# Antibody Fv variants against an HMA domain-containing protein

The target is an HMA domain-containing protein from Pentapetalae.

Target sequence: MKQVIVFKVQMACGKSRVKARTVVAKACGVNSLALQGDDRIVVSGDGIDAAHLTYCLRKKVGHTDIISIMLMHQ

Starting Fv, numbered sequentially along each chain: VH: QVQLVQSGAEVKKPGSSVKVSCKASGYISDAEIYSWVRQAPGQGLEWIGGILLVFNLLNYNAKFQGRVTITVDKSTTTAYMELSSLRSEDTAVYFCARSDVSKYGFGMDVWGQGTTVTVSS VL: DIQMTQSPSSLSASVGDRVTITCKASQSVSIGLAWYQQKPGKAPKFLIYAASSLGSGVPDRFSGSGSGTDFTLTISSLQPEDFATYFCQQYVYSPFTFGQGTKLEIK

Computed backbone of the complex, before any changes:
């Protein structure tokens, strides 16, 4: 099932933004990502475990919440 | 604030196509979804589809799959919806709407004024 | 498709009343739920996103609550300008379906 997930992630500095990008890019099922503004990551993919990715972002980067998830049929 | 201005009312014959435009004031951000929603007379709201600009990701309601095409011209900040093989049941007001996924998720925080499409035999 | 069922279909209330409108999803949509206000002949107006968060410029007499399948819109003190039809919409699973609407009439 194809997904779009919007995370709010505390990543004020360049290092934390690079780390966030790396964590998301390594997650299973991620096809695309884009950083938006200071604290948003938009992610698209298929079969992403949003809860696990949230956990990884919280552990490795900073405070993380899911703003929204959209699920699409293909 | 962003404003969405839609093209004028259309009267169409069954079997034809209609293309509705939706011009955004200012520039279109990559963090936006442009969606189309219709409302038949006296009826509720029906989501047709949308496009997430940052990934050019199209998402259509299966009910309209094969009859609808959603596009965006970023140079003119204009979204389009084309609906083909029109039937009388397609008579409705067609709205474009914007979501800012970085702020409101997929909630549609800005709406166009609507475009009345009448399909009559 | 996820069916969104609103209750009641219509109601009458007086200025100053507390009004509650409910929305039930046929399966869990977590907090991916928006509320809109629509007046006759007008486009819908954005009220609530993420089940409980107010849109920009929305009066604080509007509030939303719920998660999963059961959601509520509350107007704490009804004003004359609140006469409208209210729609919920889930935006988690495409197609992003709307409730059938609740018409709020002022007595």
């Amino acid at each position: 099932m194809k997904q779009v997930i919007v995370f709010k992630v505390q990543m004020a500095c360049g290092k934390s933004r690079v780390k966030a990008r790396t964590v998301v890019a390594k997650a299973c099922g991620v096809n695309s990502l884009a950083l938006q503004g200071d604290d948003r990551i938009v992610v698209s993919g298929d079969g992403i475990d949003a809860a696990h990715l949230t956990y990884c972002l919280r552990k490795k980067v900073g405070h993380t919440d899911i703003i929204s998830i959209m699920l699409m049929h293909q | 604030q962003v404003q969405l201005v839609q093209s004028g009312a259309e009267v169409k014959k069954p079997g034809s196509s209609v293309k509705v435009s939706c011009k955004a004031s200012g520039y279109i951000s990559d963090a936006e979804i442009y969606s189309w929603v219709r409302q038949a007379p006296g009826q509720g709201l029906e989501w047709i589809g949308g496009i997430l600009l940052v990934f050019n990701l199209l998402n259509y309601n299966a009910k309209f799959q094969g009859r609808v095409t959603i596009t965006v011209d970023k140079s003119t900040t204009t979204a389009y919806m084309e609906l083909s093989s029109l039937r009388s049941e397609d008579t409705a007001v067609y709205f474009c709407a914007r979501s800012d996924v970085s702020k409101y998720g997929f909630g549609m925080d800005v709406w166009g004024q609507g475009t009345t499409v009448t399909v009559s035999s | 498709d996820i069916q969104m069922t609103q209750s009641p279909s219509s109601l009458s209330a007086s200025v100053g009343d507390r009004v509650t409108i409910t929305c039930k999803a046929s399966q869990s949509v977590s907090i991916g739920l928006a509320w809109y206000q629509q007046k006759p002949g007008k486009a819908p107006k954005f009220l609530i996103y993420a089940a409980s968060s107010l849109g920009s410029g929305v009066p604080d007499r509007f509030s939303g609550s719920g998660s999963g399948t059961d959601f509520t819109l509350t107007i704490s003190s009804l004003q004359p300008e609140d006469f409208a039809t209210y729609f919920c919409q889930q935006y988690v699973y495409s197609p992003f379906t709307f409730g059938q609407g609740t018409k709020l009439e002022i007595k």

All structures and outcomes here are computed predictions, with no experimental check.

## 1. Heavy-chain Val101 and Ser102

The first design swaps heavy-chain Val101 to Ile and Ser102 to Leu. Val101 touches target Val6, while Ser102 rests against target Arg40 and makes a backbone hydrogen bond with it.

The pair comes out far ahead in the prediction and becomes the current lead. The old contacts remain, Ile101 adds target Val42, and Leu102 adds target Gln36. Burying more nonpolar surface probably helps, though this design cannot separate the swaps.

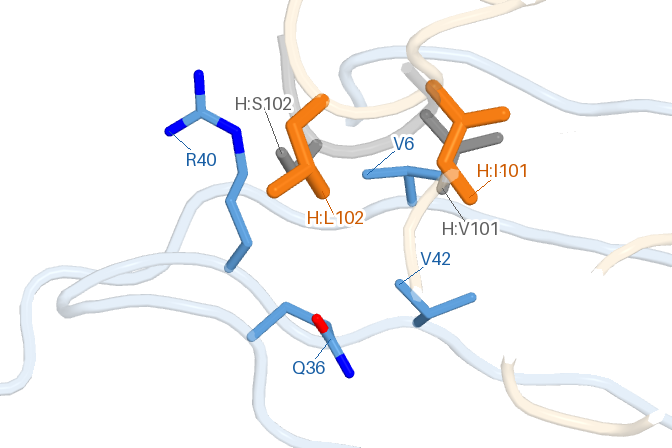
Heavy-chain Val101 to Ile and Ser102 to Leu, with old side chains gray, new ones orange, and target Val6, Gln36, Arg40 and Val42 blue. Dashes in these pictures mark polar contacts in a single prediction; the text follows the consensus of the predictions, so the two can differ.

## 2. Light-chain Val92

Light-chain Val92 to Leu alters a residue that hydrogen-bonds to target Leu71, backbone to backbone. The swap is predicted to be damaging. Leu92 keeps the bond and touches target Ile69 and Leu71, but light-chain Ser94 loses target Met72. The extra bulk may displace the loop.

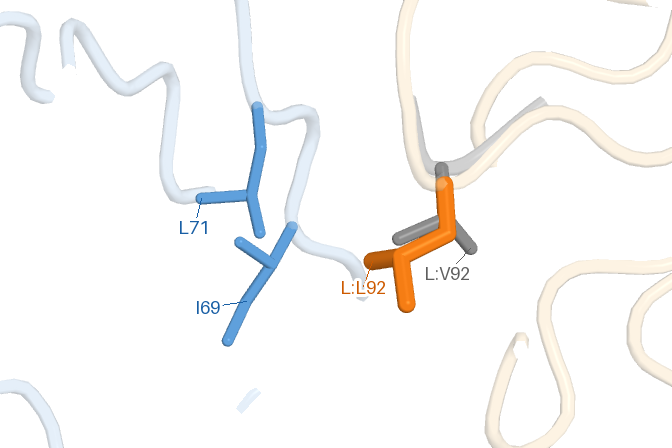
Light-chain Val92 to Leu beside target Ile69 and Leu71.

## 3. Heavy-chain Phe55 and Phe106

Heavy-chain Phe55 to Tyr and Phe106 to Tyr each add a hydroxyl. Phe55 lies across target Ser32, Leu33, Ala34, Val42 and Ser44, while Phe106 covers target Val4, Ser68, Ile69 and Met70.

This design falls far behind in the prediction, with no reliable placement on the target. Either site may lack room or a hydrogen-bond partner for the hydroxyl.

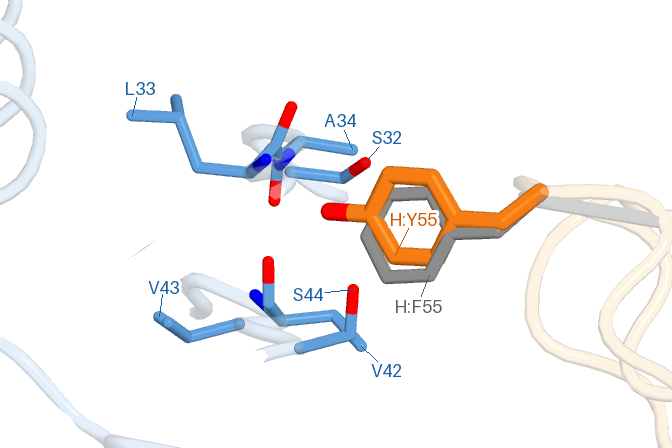
Heavy-chain Phe55 to Tyr, overlaid on the earlier pose near target Ser32, Ala34 and Val42.

## 4. Light-chain Gly32

Light-chain Gly32 to Phe adds a ring where there is no consistent target contact. It is predicted to be tolerated, and the current lead stays. The ring reaches target Ser68, a small polar residue that probably offers little nonpolar surface.

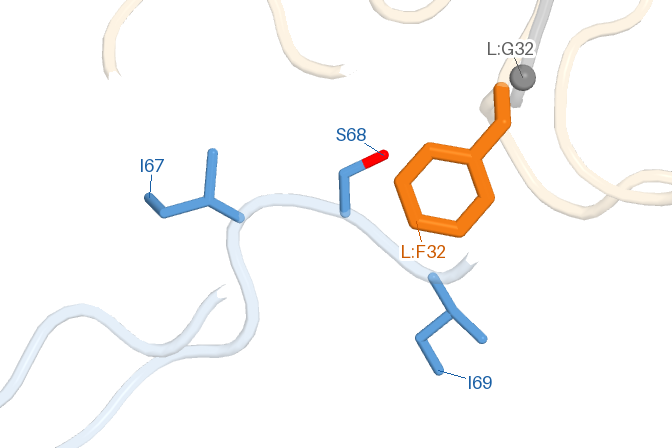
Light-chain Gly32 to Phe near target Ile67, Ser68 and Ile69.

## 5. Heavy-chain Leu102, light-chain Val92 and Tyr93

Heavy-chain Leu102 to Ser joins light-chain Val92 to Leu and Tyr93 to Glu. On the target, Leu102 touches Gln36 and Arg40, Val92 bonds to Leu71, and Tyr93 meets Met1 and Leu71.

The prediction puts this design far behind. Glu93 gains a hydrogen bond to target His73, but Ser102 loses target Gln36, heavy-chain Phe106 loses target Val4, and light-chain Ser94 loses target Met72. Lost packing seems to outweigh the new bond.

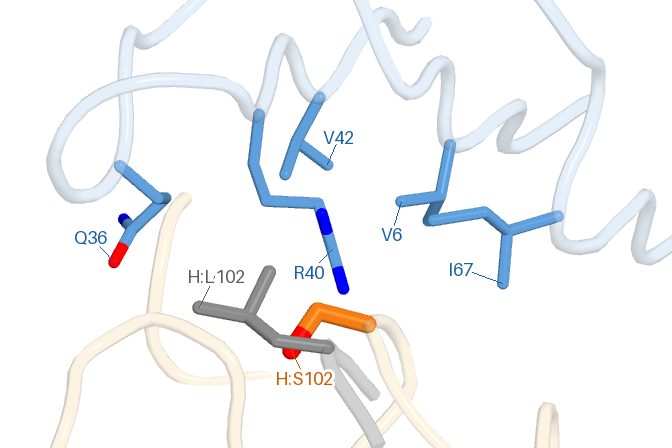
Heavy-chain Leu102 to Ser near target Val6, Gln36, Arg40 and Val42.

## 6. Heavy-chain Leu57 and Ile101

The swaps are heavy-chain Leu57 to Thr and Ile101 to Met. Leu57 touches target Met72, and Ile101 touches target Val6 and Val42. Together they are predicted to be strongly damaging. Both replacements keep the same partners, so the contacts do not explain the drop.

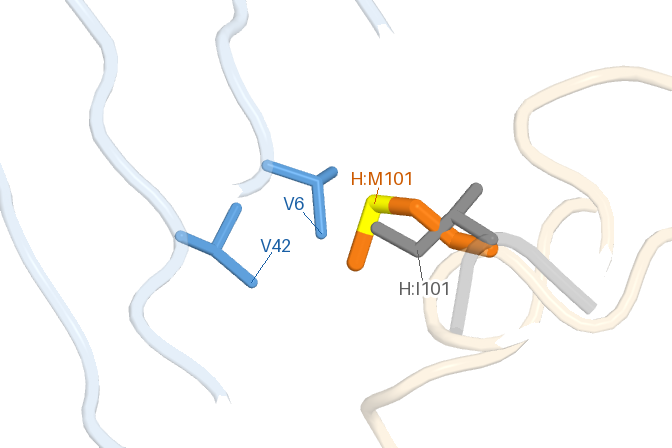
Heavy-chain Ile101 to Met beside target Val6 and Val42.

## 7. Heavy-chain Leu102, light-chain Phe96

Heavy-chain Leu102 to Ser now accompanies light-chain Phe96 to Glu. The leucine lies against target Gln36 and Arg40, the phenylalanine against target Met70.

The design comes out behind in the prediction. Ser102 again loses Gln36, and Glu96 still touches Met70, although a carboxylate is probably a poor neighbour for that nonpolar side chain.

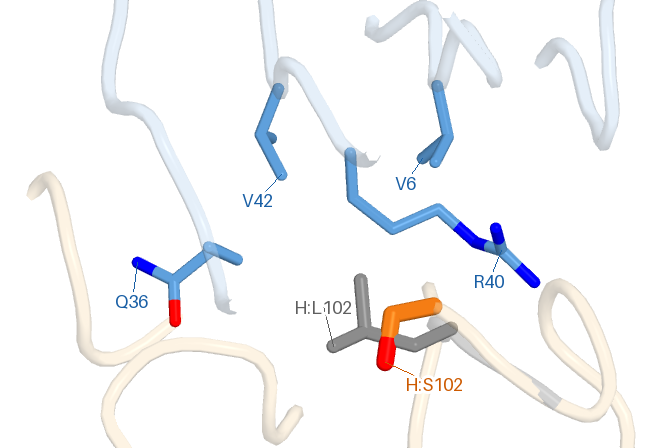
Heavy-chain Leu102 to Ser with target Gln36 and Arg40.

## 8. Heavy-chain Val54 and Phe55

Heavy-chain Val54 to Asn and Phe55 to Ser make CDR-H2 more polar. Val54 grazes target Ala34, Gln36 and Val42, beside the strands Phe55 covers.

These swaps are predicted to be very damaging. Neither new residue holds a target contact, and the antibody docks differently, suggesting the loss of a hydrophobic anchor.

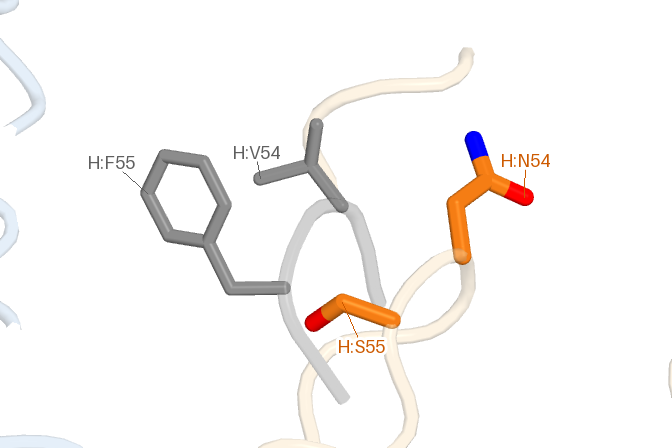
Heavy-chain Val54 to Asn and Phe55 to Ser, with the old binder overlaid on the new pose.

## 9. Heavy-chain Phe55, Asn59 and Leu102

This design combines heavy-chain Phe55 to Thr, Asn59 to Ile and Leu102 to Tyr. On the target, the originals touch the patch around Ala34, Met72, and the Gln36 and Arg40 pair, respectively.

It lands far behind in the prediction, and its docking is uncertain. Losing the Phe55 ring is a plausible cause, but is not isolated.

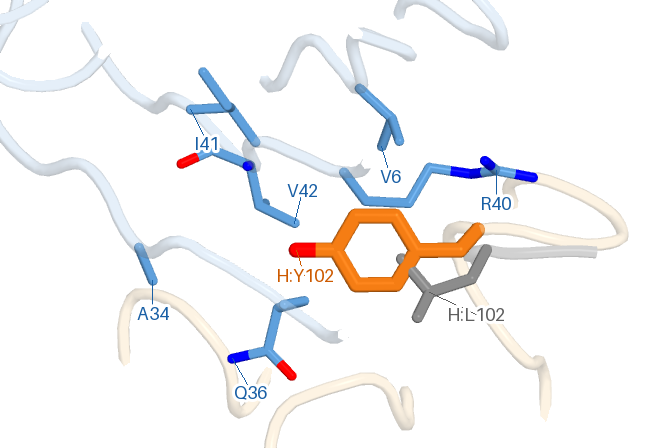
Heavy-chain Leu102 to Tyr, overlaid on the earlier pose near target Gln36, Arg40 and Val42.

## 10. Heavy-chain Phe55, Asn59 and Gly105

Heavy-chain Phe55 to Ser comes with Asn59 to Thr and Gly105 to Leu. Phe55 covers the target's Ala34 patch, Asn59 meets target Met72, and Gly105 brushes target Ser68.

The combination is predicted to be severely damaging. No dependable pose emerges, again possibly because serine cannot fill the ring's place.

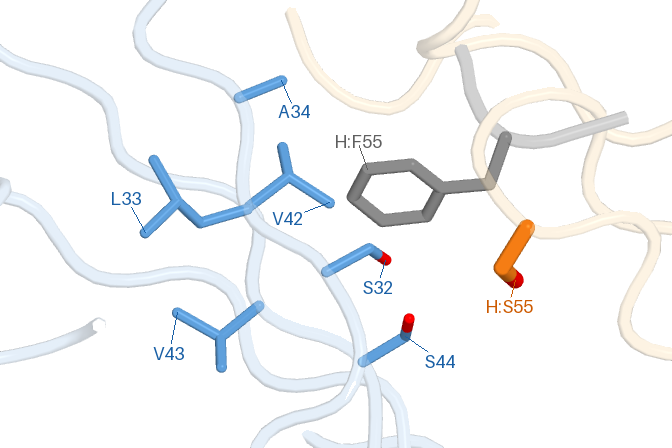
Heavy-chain Phe55 to Ser with target Ser32, Ala34, Val42 and Ser44.

## 11. Heavy-chain Val54, light-chain Tyr91

Heavy-chain Val54 to Gln and light-chain Tyr91 to Leu change two marginal contacts. Val54 skims target Ala34, Gln36 and Val42, and Tyr91 skims target Ile69 and Met70.

The pair comes out behind in the prediction. The pose shifts, bringing hydrogen bonds from Leu91 and heavy-chain Asn59 to the backbones of target Ile69 and Leu71, respectively. Gln54 has no steady partner, and heavy-chain Phe55 leaves target Ser32, Leu33 and Ala34, which probably costs more than the bonds return.

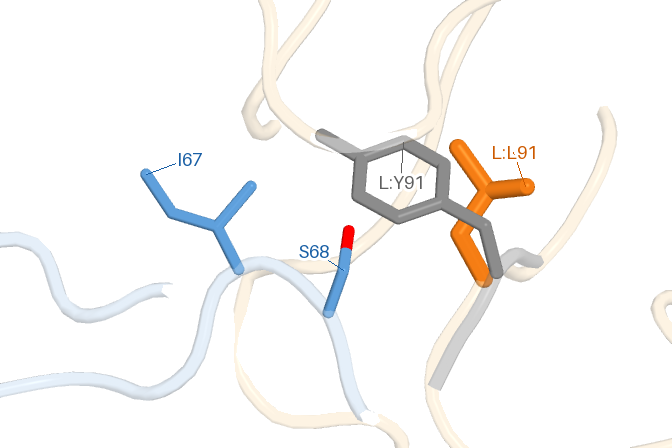
Light-chain Tyr91 to Leu near target Ile67 and Ser68, with the old binder overlaid on the new pose.

## 12. Heavy-chain Ser29 and Leu102, light-chain Tyr91

Here heavy-chain Ser29 to Asn and Leu102 to Glu join light-chain Tyr91 to Val. Ser29 has no regular partner, Leu102 touches target Gln36 and Arg40, and Tyr91 grazes target Ile69 and Met70.

In the prediction, the design trails far behind. Contacts hardly change beyond Asn29 brushing Gln36, so they offer little explanation. Partly burying the Glu102 charge may be costly.

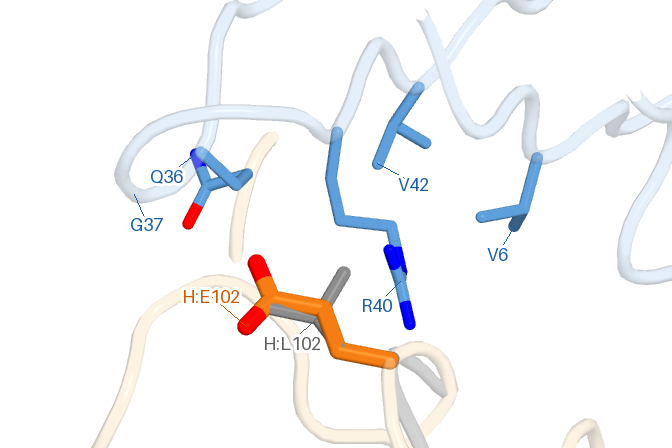
Heavy-chain Leu102 to Glu near target Gln36, Gly37 and Arg40.

## 13. Heavy-chain Leu57 and Leu102, light-chain Ser94

The swaps are heavy-chain Leu57 to Val and Leu102 to Phe, plus light-chain Ser94 to Val. Leu57 and Ser94 touch target Met72, Ser94 also bonds to target Leu71, and Leu102 meets target Gln36 and Arg40.

The set is predicted to be damaging. Phe102 adds target Val6, Ile41 and Val42, and Val94 adds target Met70, but Val57 scarcely reaches Met72. More contacts need not mean a better fit.

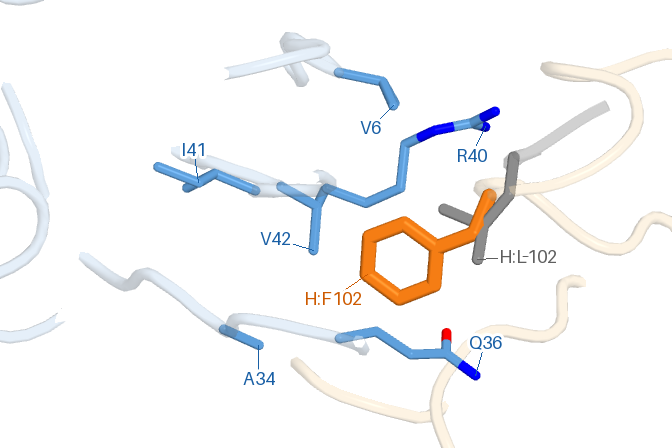
Heavy-chain Leu102 to Phe among target Val6, Gln36, Arg40, Ile41 and Val42.

## 14. Heavy-chain Leu102

Heavy-chain Leu102 to Gln puts a polar residue of similar size against target Gln36 and Arg40. This single swap comes out far behind in the prediction. The backbone hydrogen bond survives, but packing against Arg40 disappears, and heavy-chain Phe106 loses target Val4. Leucine likely suits the nonpolar stems of those glutamine and arginine side chains.

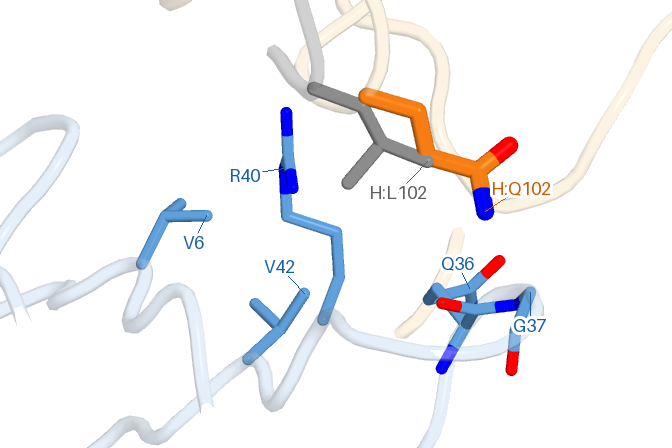
Heavy-chain Leu102 to Gln beside target Gln36 and Arg40.

## 15. Heavy-chain Asn59 and Leu102, light-chain Ser94

Heavy-chain Asn59 to Thr and Leu102 to Phe accompany light-chain Ser94 to Tyr. Asn59 and Ser94 touch target Met72, while Leu102 touches target Gln36 and Arg40.

The result is predicted to be strongly damaging. Both Met72 contacts persist, and Phe102 gains target Val6 and Val42 but loses the hydrogen bond to Arg40. The ring may crowd this site.

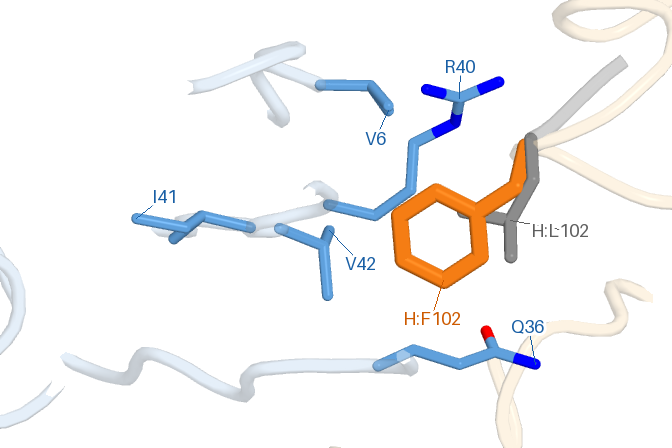
Heavy-chain Leu102 to Phe near target Val6, Arg40 and Val42.

## 16. Light-chain Ser94 and Phe96

Light-chain Ser94 to Phe is paired with Phe96 to Met. Ser94 contacts target Leu71 and Met72, and Phe96 rests on target Met70.

The prediction places this design behind. Phe94 gains no partners and Met96 only grazes Met70, so looser packing there may be responsible.

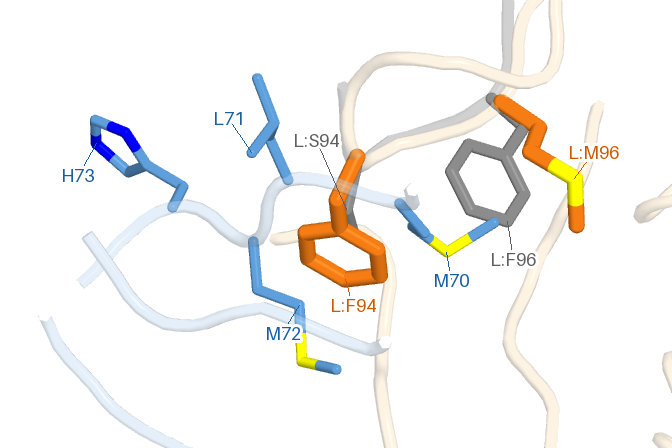
Light-chain Ser94 to Phe and Phe96 to Met along target Met70 through His73.

## 17. Heavy-chain Ile33

Heavy-chain Ile33 to Tyr enlarges a CDR-H1 residue with no consistent target contact. The swap is predicted to be advantageous and joins the current lead. Tyr33 reaches target Met70, while heavy-chain Phe106 gives up target Ser68. Aromatic rings pack well against methionine, which likely explains the gain.

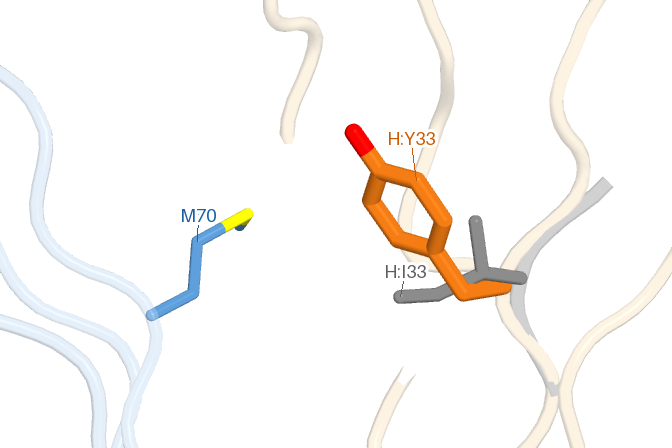
Heavy-chain Ile33 to Tyr beside target Met70.

## 18. Heavy-chain Ile101 and Gly105, light-chain Ser94

Heavy-chain Ile101 to Val and Gly105 to Asn come with light-chain Ser94 to Thr. On the target, Ile101 touches Val6 and Val42, Gly105 brushes Ser68, and Ser94 contacts Leu71 and Met72.

The design comes out ahead in the prediction and becomes the current lead. Val101 loses Val42, while Asn105 settles against Ser68. Thr94 keeps the Leu71 bond, trades Met72 for target Met70, and hydrogen-bonds to the backbone of target His73. These additions may help, but no swap is isolated.

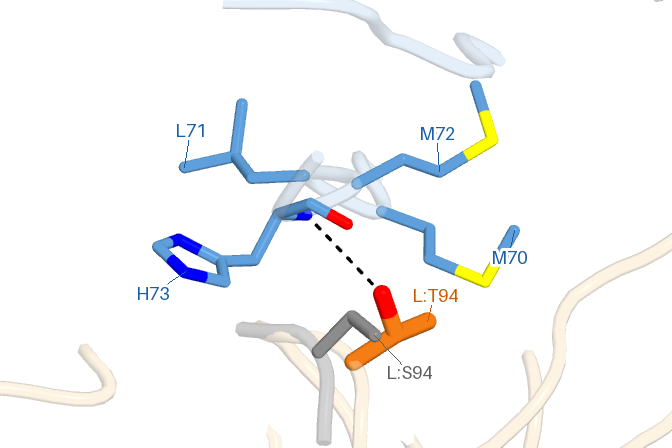
Light-chain Ser94 to Thr along target Met70 through His73.

## What the target wants from a binder

Design 18 is the overall best, far ahead of the start in the prediction. It carries heavy-chain Tyr33, Leu102 and Asn105 and light-chain Thr94, with heavy-chain Val101 restored.

Final Fv: VH: QVQLVQSGAEVKKPGSSVKVSCKASGYISDAEYYSWVRQAPGQGLEWIGGILLVFNLLNYNAKFQGRVTITVDKSTTTAYMELSSLRSEDTAVYFCARSDVLKYNFGMDVWGQGTTVTVSS VL: DIQMTQSPSSLSASVGDRVTITCKASQSVSIGLAWYQQKPGKAPKFLIYAASSLGSGVPDRFSGSGSGTDFTLTISSLQPEDFATYFCQQYVYTPFTFGQGTKLEIK

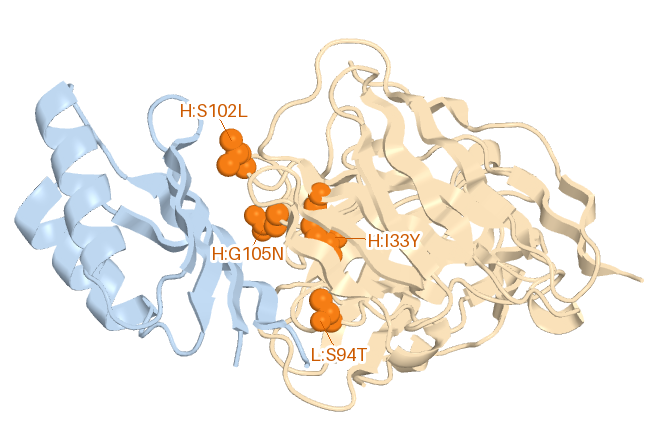
The final complex, with the target pale blue, the binder pale orange, and side chains that differ from the start as orange spheres.

The predictions favor well-fitted nonpolar side chains across the target's strands. In the heavy chain, that means Phe55 over target Ala34 and Val42, Leu102 against target Gln36 and Arg40, valine or isoleucine at 101 on target Val6, and Phe106 on target Val4 and Met70.

They also favor surrounding target Met70 with heavy-chain Tyr33 and light-chain Phe96, while compact residues at light-chain 92 and 94 hold backbone hydrogen bonds to target Leu71.

The predictions disfavor polar or aromatic replacements for heavy-chain Leu102, leucine at light-chain 92, and every tested replacement of heavy-chain Phe55, Leu57 or light-chain Phe96. Of these, only heavy-chain Leu102 to Gln and light-chain Val92 to Leu are tested alone, so the other warnings are less certain.